User: What surface of the target does this binder cover? The target is a ribbon-helix-helix protein CopG domain-containing protein from Cyanobacteriota, and the design is a 66-residue minibinder.

Target sequence: MNEVQKLAHKVLQRQEESVRFSVTLTKTDNSRLEKLAELMGRSKSAFCGELIAAALNDMEEVIDMPDSNTNASLPSAKEYAEAFSGIREKLTEGHRAMLTAHCHTSDYTTTTSELAKAAGYGHFGAVNLQYARLGTMLADYLNWSLPKHSDGSPFPTALLVKWSFEDVWYCTLHPQVTKALKIAGLVED

Starting design: SFEDENGFFIRFDDELQRLFEELDDVLEARGISIDDVIDELYREAEGSIEPEAIKAAIRKLIEKYQ

Predicted structure:
């Protein structure tokens, strides 16, 4: 293999080709984009492309696009029920209040603000912390790998809920979790 | 700034997980439920959801209850 052939191989392995398209912005947003691009030392076009790529990465993380590598492999309802039963003594009144309120919502879907009210927490952020902690406790009990974001970082709440966005972020308990809570006797029909 | 009613996601790196485990141990030794201090944790973080602020708040609570 000579050097020319090696170079040709590298060129053929280059990144995907660029695509052009047009967008319409308000005058205000266009002015903001131009100013920020200038501050960053980028052309408007290059900066816009970087912003879109970053936003796409963020959106893929939060809309729960299946990452086949993290493999949406979740415990069975029986495994969840065993875990909830095994950690029962460590579940707080807040955990029980959130899970109960969540199971009584339409399609098991609600917001962290509604769950915070049910648990008596002063801030919805406490719900995220508690669900993340609960997901970690379940995974530890089962010796189960935590769900992960696309960058490989742990995503413990995803063991309990699927996140979705409409006007705000919603969380939906997995069917296996809702069944398990009933099996373990933590939530009534 | 307060899109925080959205599905805010706390990134659990290994350090954050270790800090929560240490806090759990300290609270258990005192017979205190994490539920009883979770709002204190959030107040100590001054309402921040940034991982580094949460870690700092956990370290302070560990010292307080140690």
């Amino acid at each position: 293999m000579n050097e020319v052939q090696k170079l040709a191989h590298k060129v053929l392995q280059r990144q995907e080709e660029s695509v052009r398209f047009s967008v319409t912005l308000t005058k205000t947003d266009n002015s903001r984009l131009e100013k920020l691009a200038e501050l960053m030392g980028r052309s408007k076009s290059a900066f816009c492309g970087e912003l879109i790529a970053a936003a796409l990465n963020d959106m893929e993380e939060v809309i729960d696009m299946p990452d086949s590598n993290t493999n949406a492999s979740l415990p069975s309802a029986k495994e969840y029920a065993e875990a909830f039963s095994g950690i029962r003594e460590k579940l707080t009144e807040g955990h029980r209040a959130m899970l109960t309120a969540h199971c009584h919502t339409s399609d098991y879907t609600t917001t962290t603000s509604e769950l915070a009210k049910a648990a008596g927490y002063g801030h919805f952020g406490a719900v995220n912390l508690q669900y993340a902690r609960l997901g970690t406790m379940l995974a530890d009990y089962l010796n189960w790998s935590l769900p992960k974001h696309s960058d490989g970082s742990p995503f413990p709440t995803a063991l309990l809920v699927k996140w979705s966005f409409e006007d705000v972020w919603y969380c939906t308990l997995h069917p296996q979790v809702t069944k398990a809570l009933k099996i373990a006797g933590l939530v009534e029909d | 700034s307060f899109e925080d009613e959205n599905g805010f996601f706390i990134r659990f790196d290994d350090e954050l997980q270790r800090l929560f485990e240490e806090l759990d141990d300290v609270l258990e030794a005192r017979g205190i439920s994490i539920d009883d201090v979770i709002d204190e944790l959030y107040r100590e973080a001054e309402g921040s959801i940034e991982p580094e602020a949460i870690k700092a708040a956990i370290r302070k609570l560990i010292e307080k209850y140690q």

Model: It covers a largely helical patch and the loops beside it. The binder's second helix lies against the target from Tyr121 to Gln130, its first helix sits by target Leu129 and Arg133, and its N-terminal loop reaches toward target Phe155, Trp163 and Val168. All structures and outcomes here are computed predictions, with no laboratory measurement behind them.

User: What does the first trial, F9P, do?

Model: The predicted effect is neutral. In the binder's loop, Phe9 rests against target Phe155 and Trp163, and proline reaches the same partners, which suggests that a smaller nonpolar ring can serve here. The starting sequence remains the working design, on which the next mutation is made.

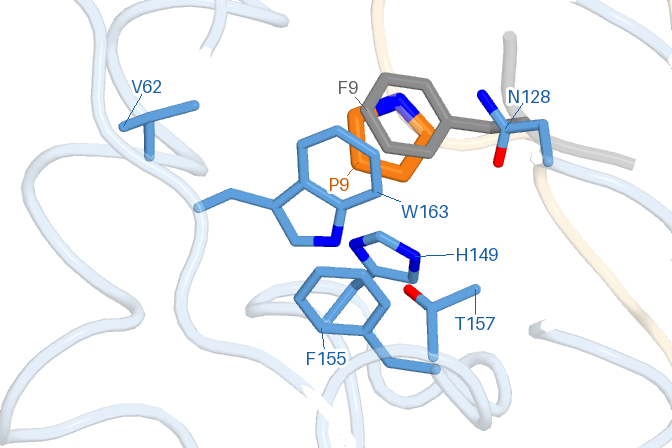
F9P is shown with the old side chain in gray, the new one in orange and target residues, including Phe155 and Trp163, in blue. Each close-up shows one of several predicted models, with close polar atoms joined by dashes; a bond that most other predictions lack is treated as absent in the text.

User: What about D35S, in the second helix?

Model: This mutation is predicted to impair binding and is set aside. Binder Asp35 touches target Thr92 and hydrogen bonds to Tyr121, Gln130 and the backbone of Gly94. The serine variant cannot be placed reliably, so its contacts are unknown, but a short, neutral side chain probably cannot support that network.

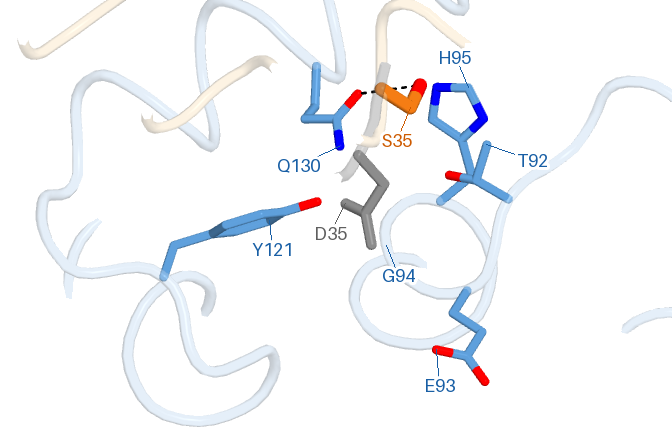
D35S is shown with target Thr92, Gly94, Tyr121 and Gln130.

User: How does N6I fare?

Model: The modelled interface deteriorates sharply, so Asn6 stays. This binder loop residue lies against target Val168, and with isoleucine there is no dependable model of the complex. A branched, hydrophobic side chain may disfavor a loop shape that asparagine allows, though the contacts do not establish that.

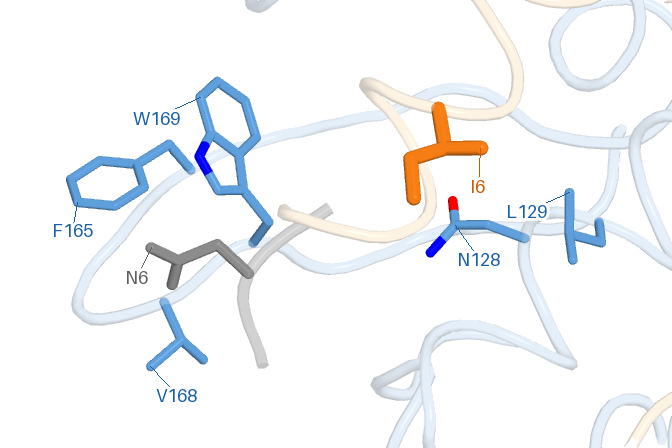
The N6I variant is laid onto the earlier design's pose, near target Val168 and Trp169.

User: And Q17S, in the first helix?

Model: Predicted binding is about the same. Binder Gln17 only grazes target Thr136 and Leu146, and serine just brushes Thr136, so there seems to be little to lose. Binder Phe9 gains contact with target Met65, but the working design is unchanged.

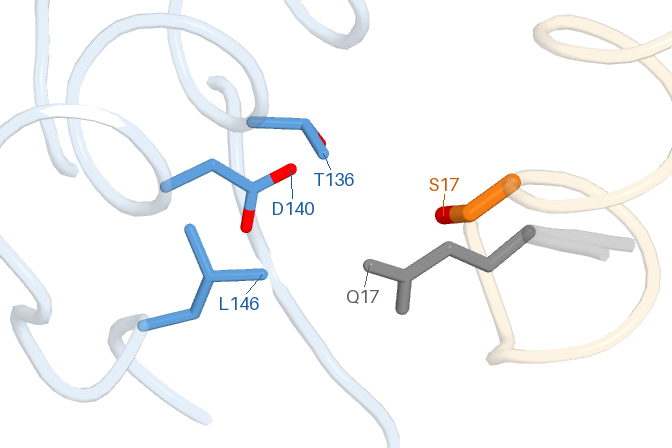
Q17S appears beside target Thr136, Asp140 and Leu146.

User: What happens with F9H?

Model: It is expected neither to help nor to hurt, and Phe9 stays. Histidine keeps the packing against target Phe155 and Trp163 and adds His149, while binder Asp35 gains a hydrogen bond to the target's Glu93 backbone. Position 9 appears to tolerate quite different rings.

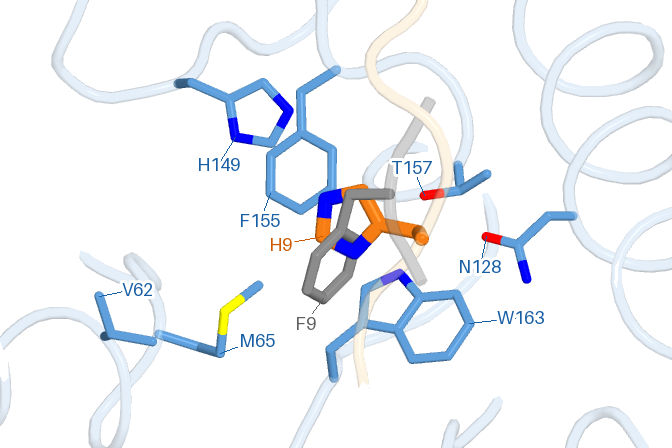
F9H is shown among target His149, Phe155 and Trp163.

User: What does D24I do?

Model: The modelled interface holds about level, and the mutation is not kept. Asp24, in the binder's first helix, forms a salt bridge with target Arg133, whereas isoleucine packs against that arginine. Binder Glu21 also meets Arg133, Phe9 reaches target His149, and the Ile10 backbone hydrogen bonds to target Asn128. These gains may offset the lost charge pair.

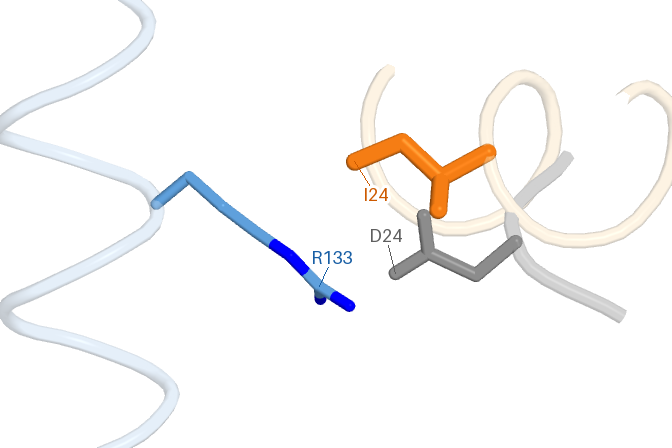
D24I is drawn with target Arg133.

User: How about I38E?

Model: The variant is expected to be a weaker binder and is dropped. Ile38, in the binder's second helix, nestles against target Tyr121, Ala126 and Leu129. Glutamate yields no trustworthy bound arrangement, plausibly because burying a charge against this mostly nonpolar patch is costly.

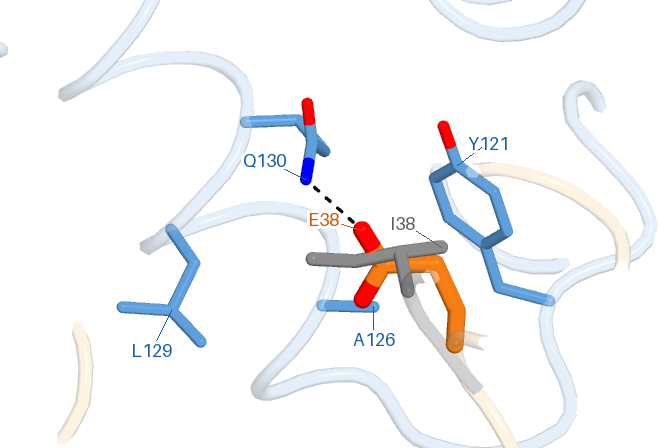
I38E appears with target Tyr121, Ala126, Leu129 and Gln130.

User: And Y42F, one helical turn along?

Model: This is predicted to improve binding, and it enters the working design. Binder Tyr42 lies against target His123, Gly125 and Leu129. Phenylalanine keeps those partners and adds Ala126, and binder Asp35 gains a hydrogen bond to the target's Glu93 backbone. Losing the hydroxyl may let the ring settle more closely over the small glycine and alanine.

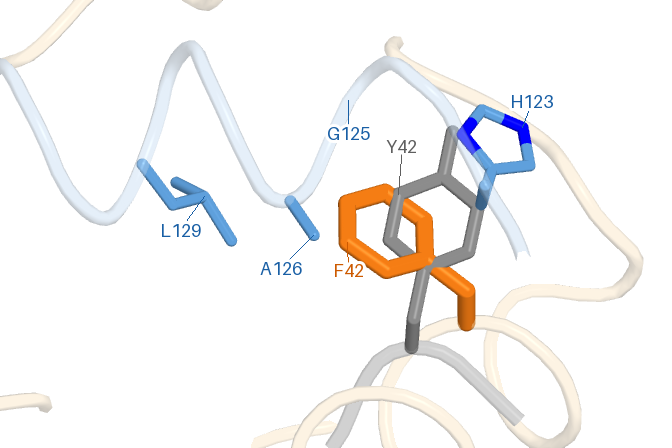
Y42F is shown against target His123, Gly125, Ala126 and Leu129.

User: What does F8M do on that background?

Model: The predicted effect is negligible, so Phe8 stays. In the working design, this loop residue leans on target Phe124 and makes a backbone hydrogen bond to Asn128. Methionine only skims those residues and target Trp169. The backbone of binder Ile10 picks up a hydrogen bond to Asn128, which may compensate.

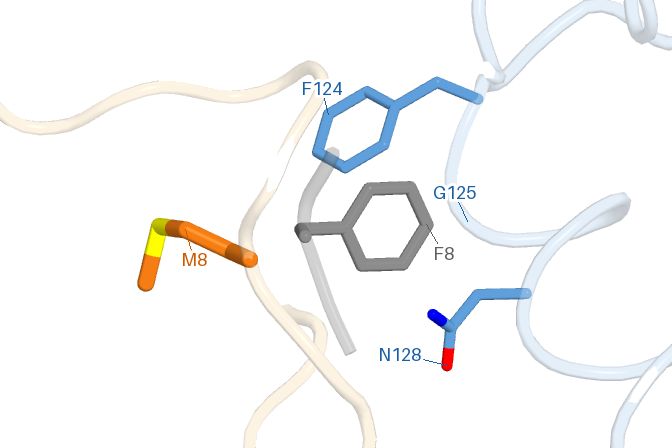
F8M is drawn near target Phe124, Gly125 and Asn128.

User: What about F20Y, in the first helix?

Model: The modelled interface improves greatly, and Tyr20 joins Phe42 in the working design. Like phenylalanine, tyrosine packs against target Leu129 and Arg133, but it also hydrogen bonds to Gln130. The likely benefit is that the hydroxyl finds a polar partner without sacrificing ring packing. Elsewhere, binder Ile10, Glu21 and Asp35 gain packing against target Gly125, Arg133 and Tyr121, respectively.

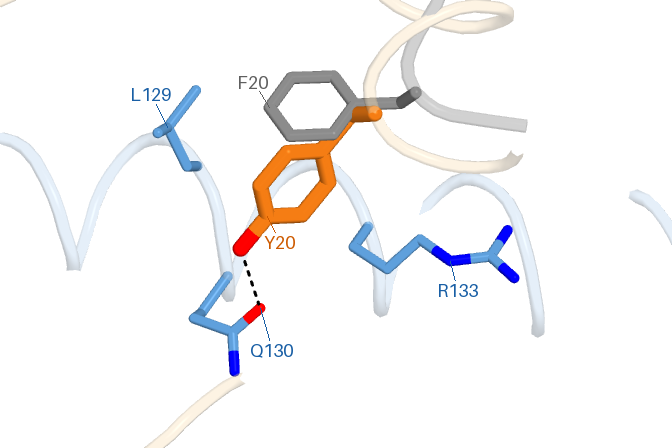
F20Y is shown with target Leu129, Gln130 and Arg133.

User: How does N6L compare?

Model: It is expected to hurt and is not carried forward. Leucine loses the contact that binder Asn6 has with target Val168 and finds no consistent partner. Binder Phe8 gains contact with target Thr112, but Asp24 loses its salt bridge to target Arg133, and Asp35 its packing against target Tyr121. Together with N6I, this suggests that bulky aliphatic residues here disturb how the binder sits.

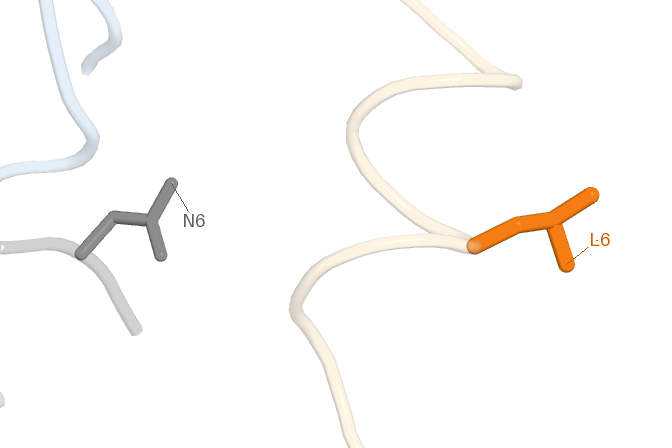
N6L is shown with the old binder laid onto the new pose and no target residue near enough to draw.

User: And D39N, in the second helix?

Model: Predicted binding is essentially unchanged, and Asp39 stays. Either side chain hydrogen bonds to the backbone of target Gly122, so the charge seems dispensable. The variant also gains a hydrogen bond from the backbone of binder Ile10 to target Asn128.

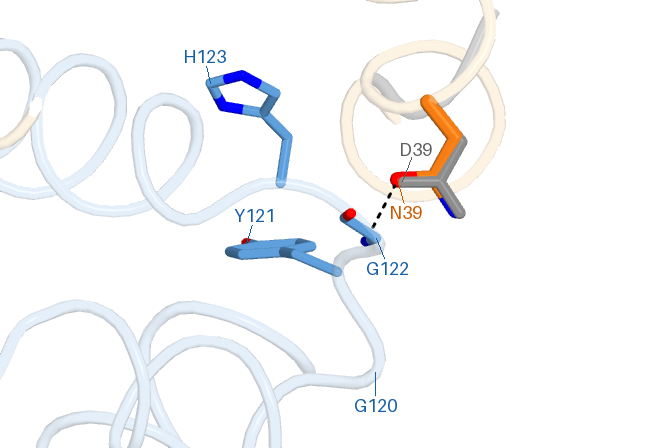
D39N appears beside target Tyr121, Gly122 and His123.

User: What happens with I10Y?

Model: The modelled interface neither improves nor deteriorates, so the working design keeps Ile10. This loop residue packs against target Gly125, Asn128 and Leu129, while tyrosine makes only glancing contact with Asn128, His149, Phe155 and Trp169. Binder Arg11 also loses its hydrogen bond to target Ser153. The contacts do not explain why these losses are tolerated.

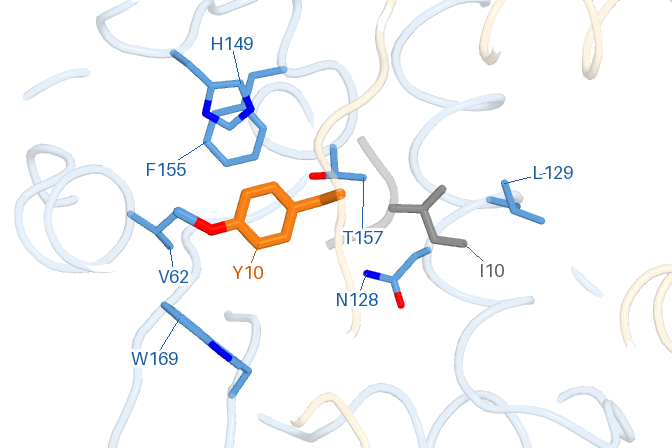
I10Y is drawn among target Asn128, Leu129, His149, Phe155 and Trp169.

User: What does F42T do?

Model: The predicted effect is strongly negative, and Phe42 is retained. Threonine still touches target His123 and Ala126 but loses Gly125 and Leu129, and binder Ile38 loses contact with target Gln130. Since both tyrosine and phenylalanine span this patch, a broad ring appears to matter.

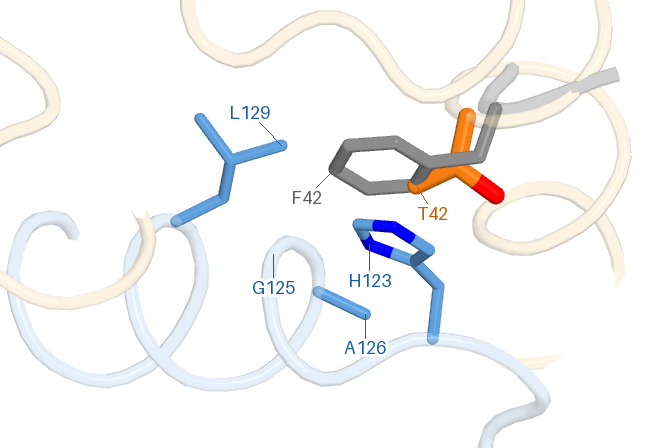
F42T is shown with target His123, Gly125, Ala126 and Leu129.

User: How about D35E?

Model: This variant is expected to be a weaker binder, so Asp35 stays. Glutamate preserves the hydrogen bonds to target Thr92, Tyr121 and Gln130, but loses those to the backbone of Glu93 and Gly94. The charge is the same, so the extra length probably misplaces the carboxylate. With serine also disfavored, both reach and chemistry seem important.

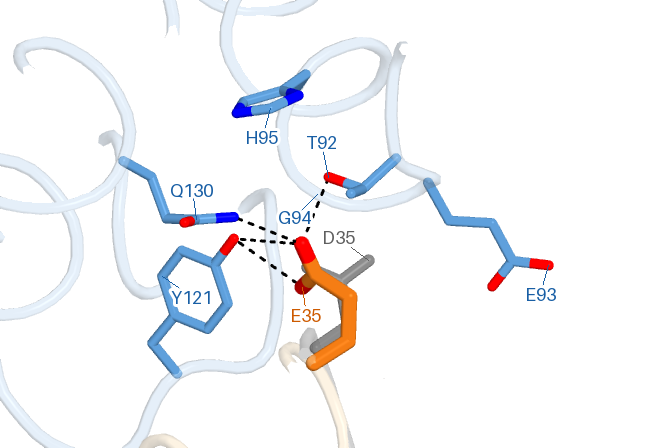
D35E appears with target Thr92, Glu93, Gly94, Tyr121 and Gln130.

User: And Q17L?

Model: It is expected to help and becomes part of the working design. Binder Gln17 at this stage rests against target Pro154. Leucine keeps that contact and adds Thr136 and Pro156, while binder Ile38 gains packing against target Leu129. A nonpolar side chain of this size plausibly fits against the proline rings in a way that polar glutamine and small serine do not.

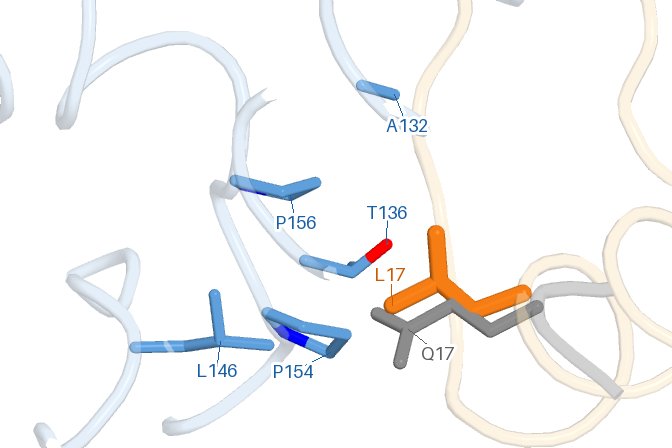
Q17L is shown among target Thr136, Pro154 and Pro156.

User: Which design comes out best overall?

Model: The one carrying Q17L+F20Y+Y42F. It is expected to be a much stronger binder than the start, and its interface is modelled with confidence.

Final design: SFEDENGFFIRFDDELLRLYEELDDVLEARGISIDDVIDELFREAEGSIEPEAIKAAIRKLIEKYQ

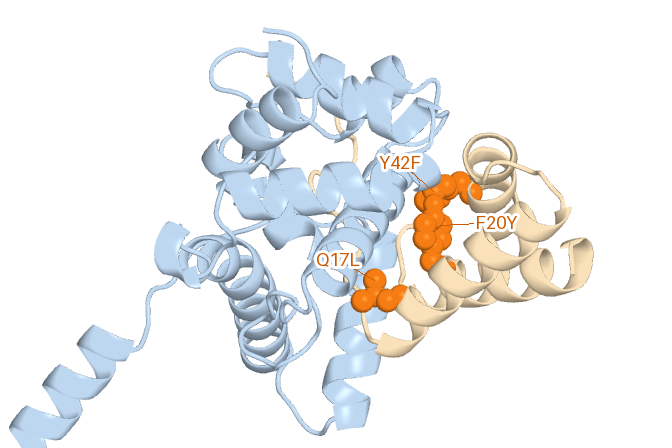
The whole final complex is shown with the target in pale blue, the binder in pale orange and the side chains of Q17L+F20Y+Y42F as orange spheres.

User: So what does this target want from a binder?

Model: The predictions favor nonpolar packing around target Leu129, bordered by well-placed hydrogen bonds. On the binder's second helix, that means hydrophobic Ile38, an aromatic ring at 42, preferably phenylalanine, and aspartate at 35 to engage the backbone of target Glu93 and Gly94. On the first helix, they favor tyrosine at 20 to reach target Gln130, and leucine at 17 against target Pro154 and Pro156. In the binder's loop, they favor keeping Asn6.

Binder positions 8, 9, 10, 24 and 39 tolerate the substitutions tried, without predicted gain. The predictions argue against isoleucine or leucine at 6, serine or glutamate at 35, a negative charge at 38, and a small side chain such as threonine at 42.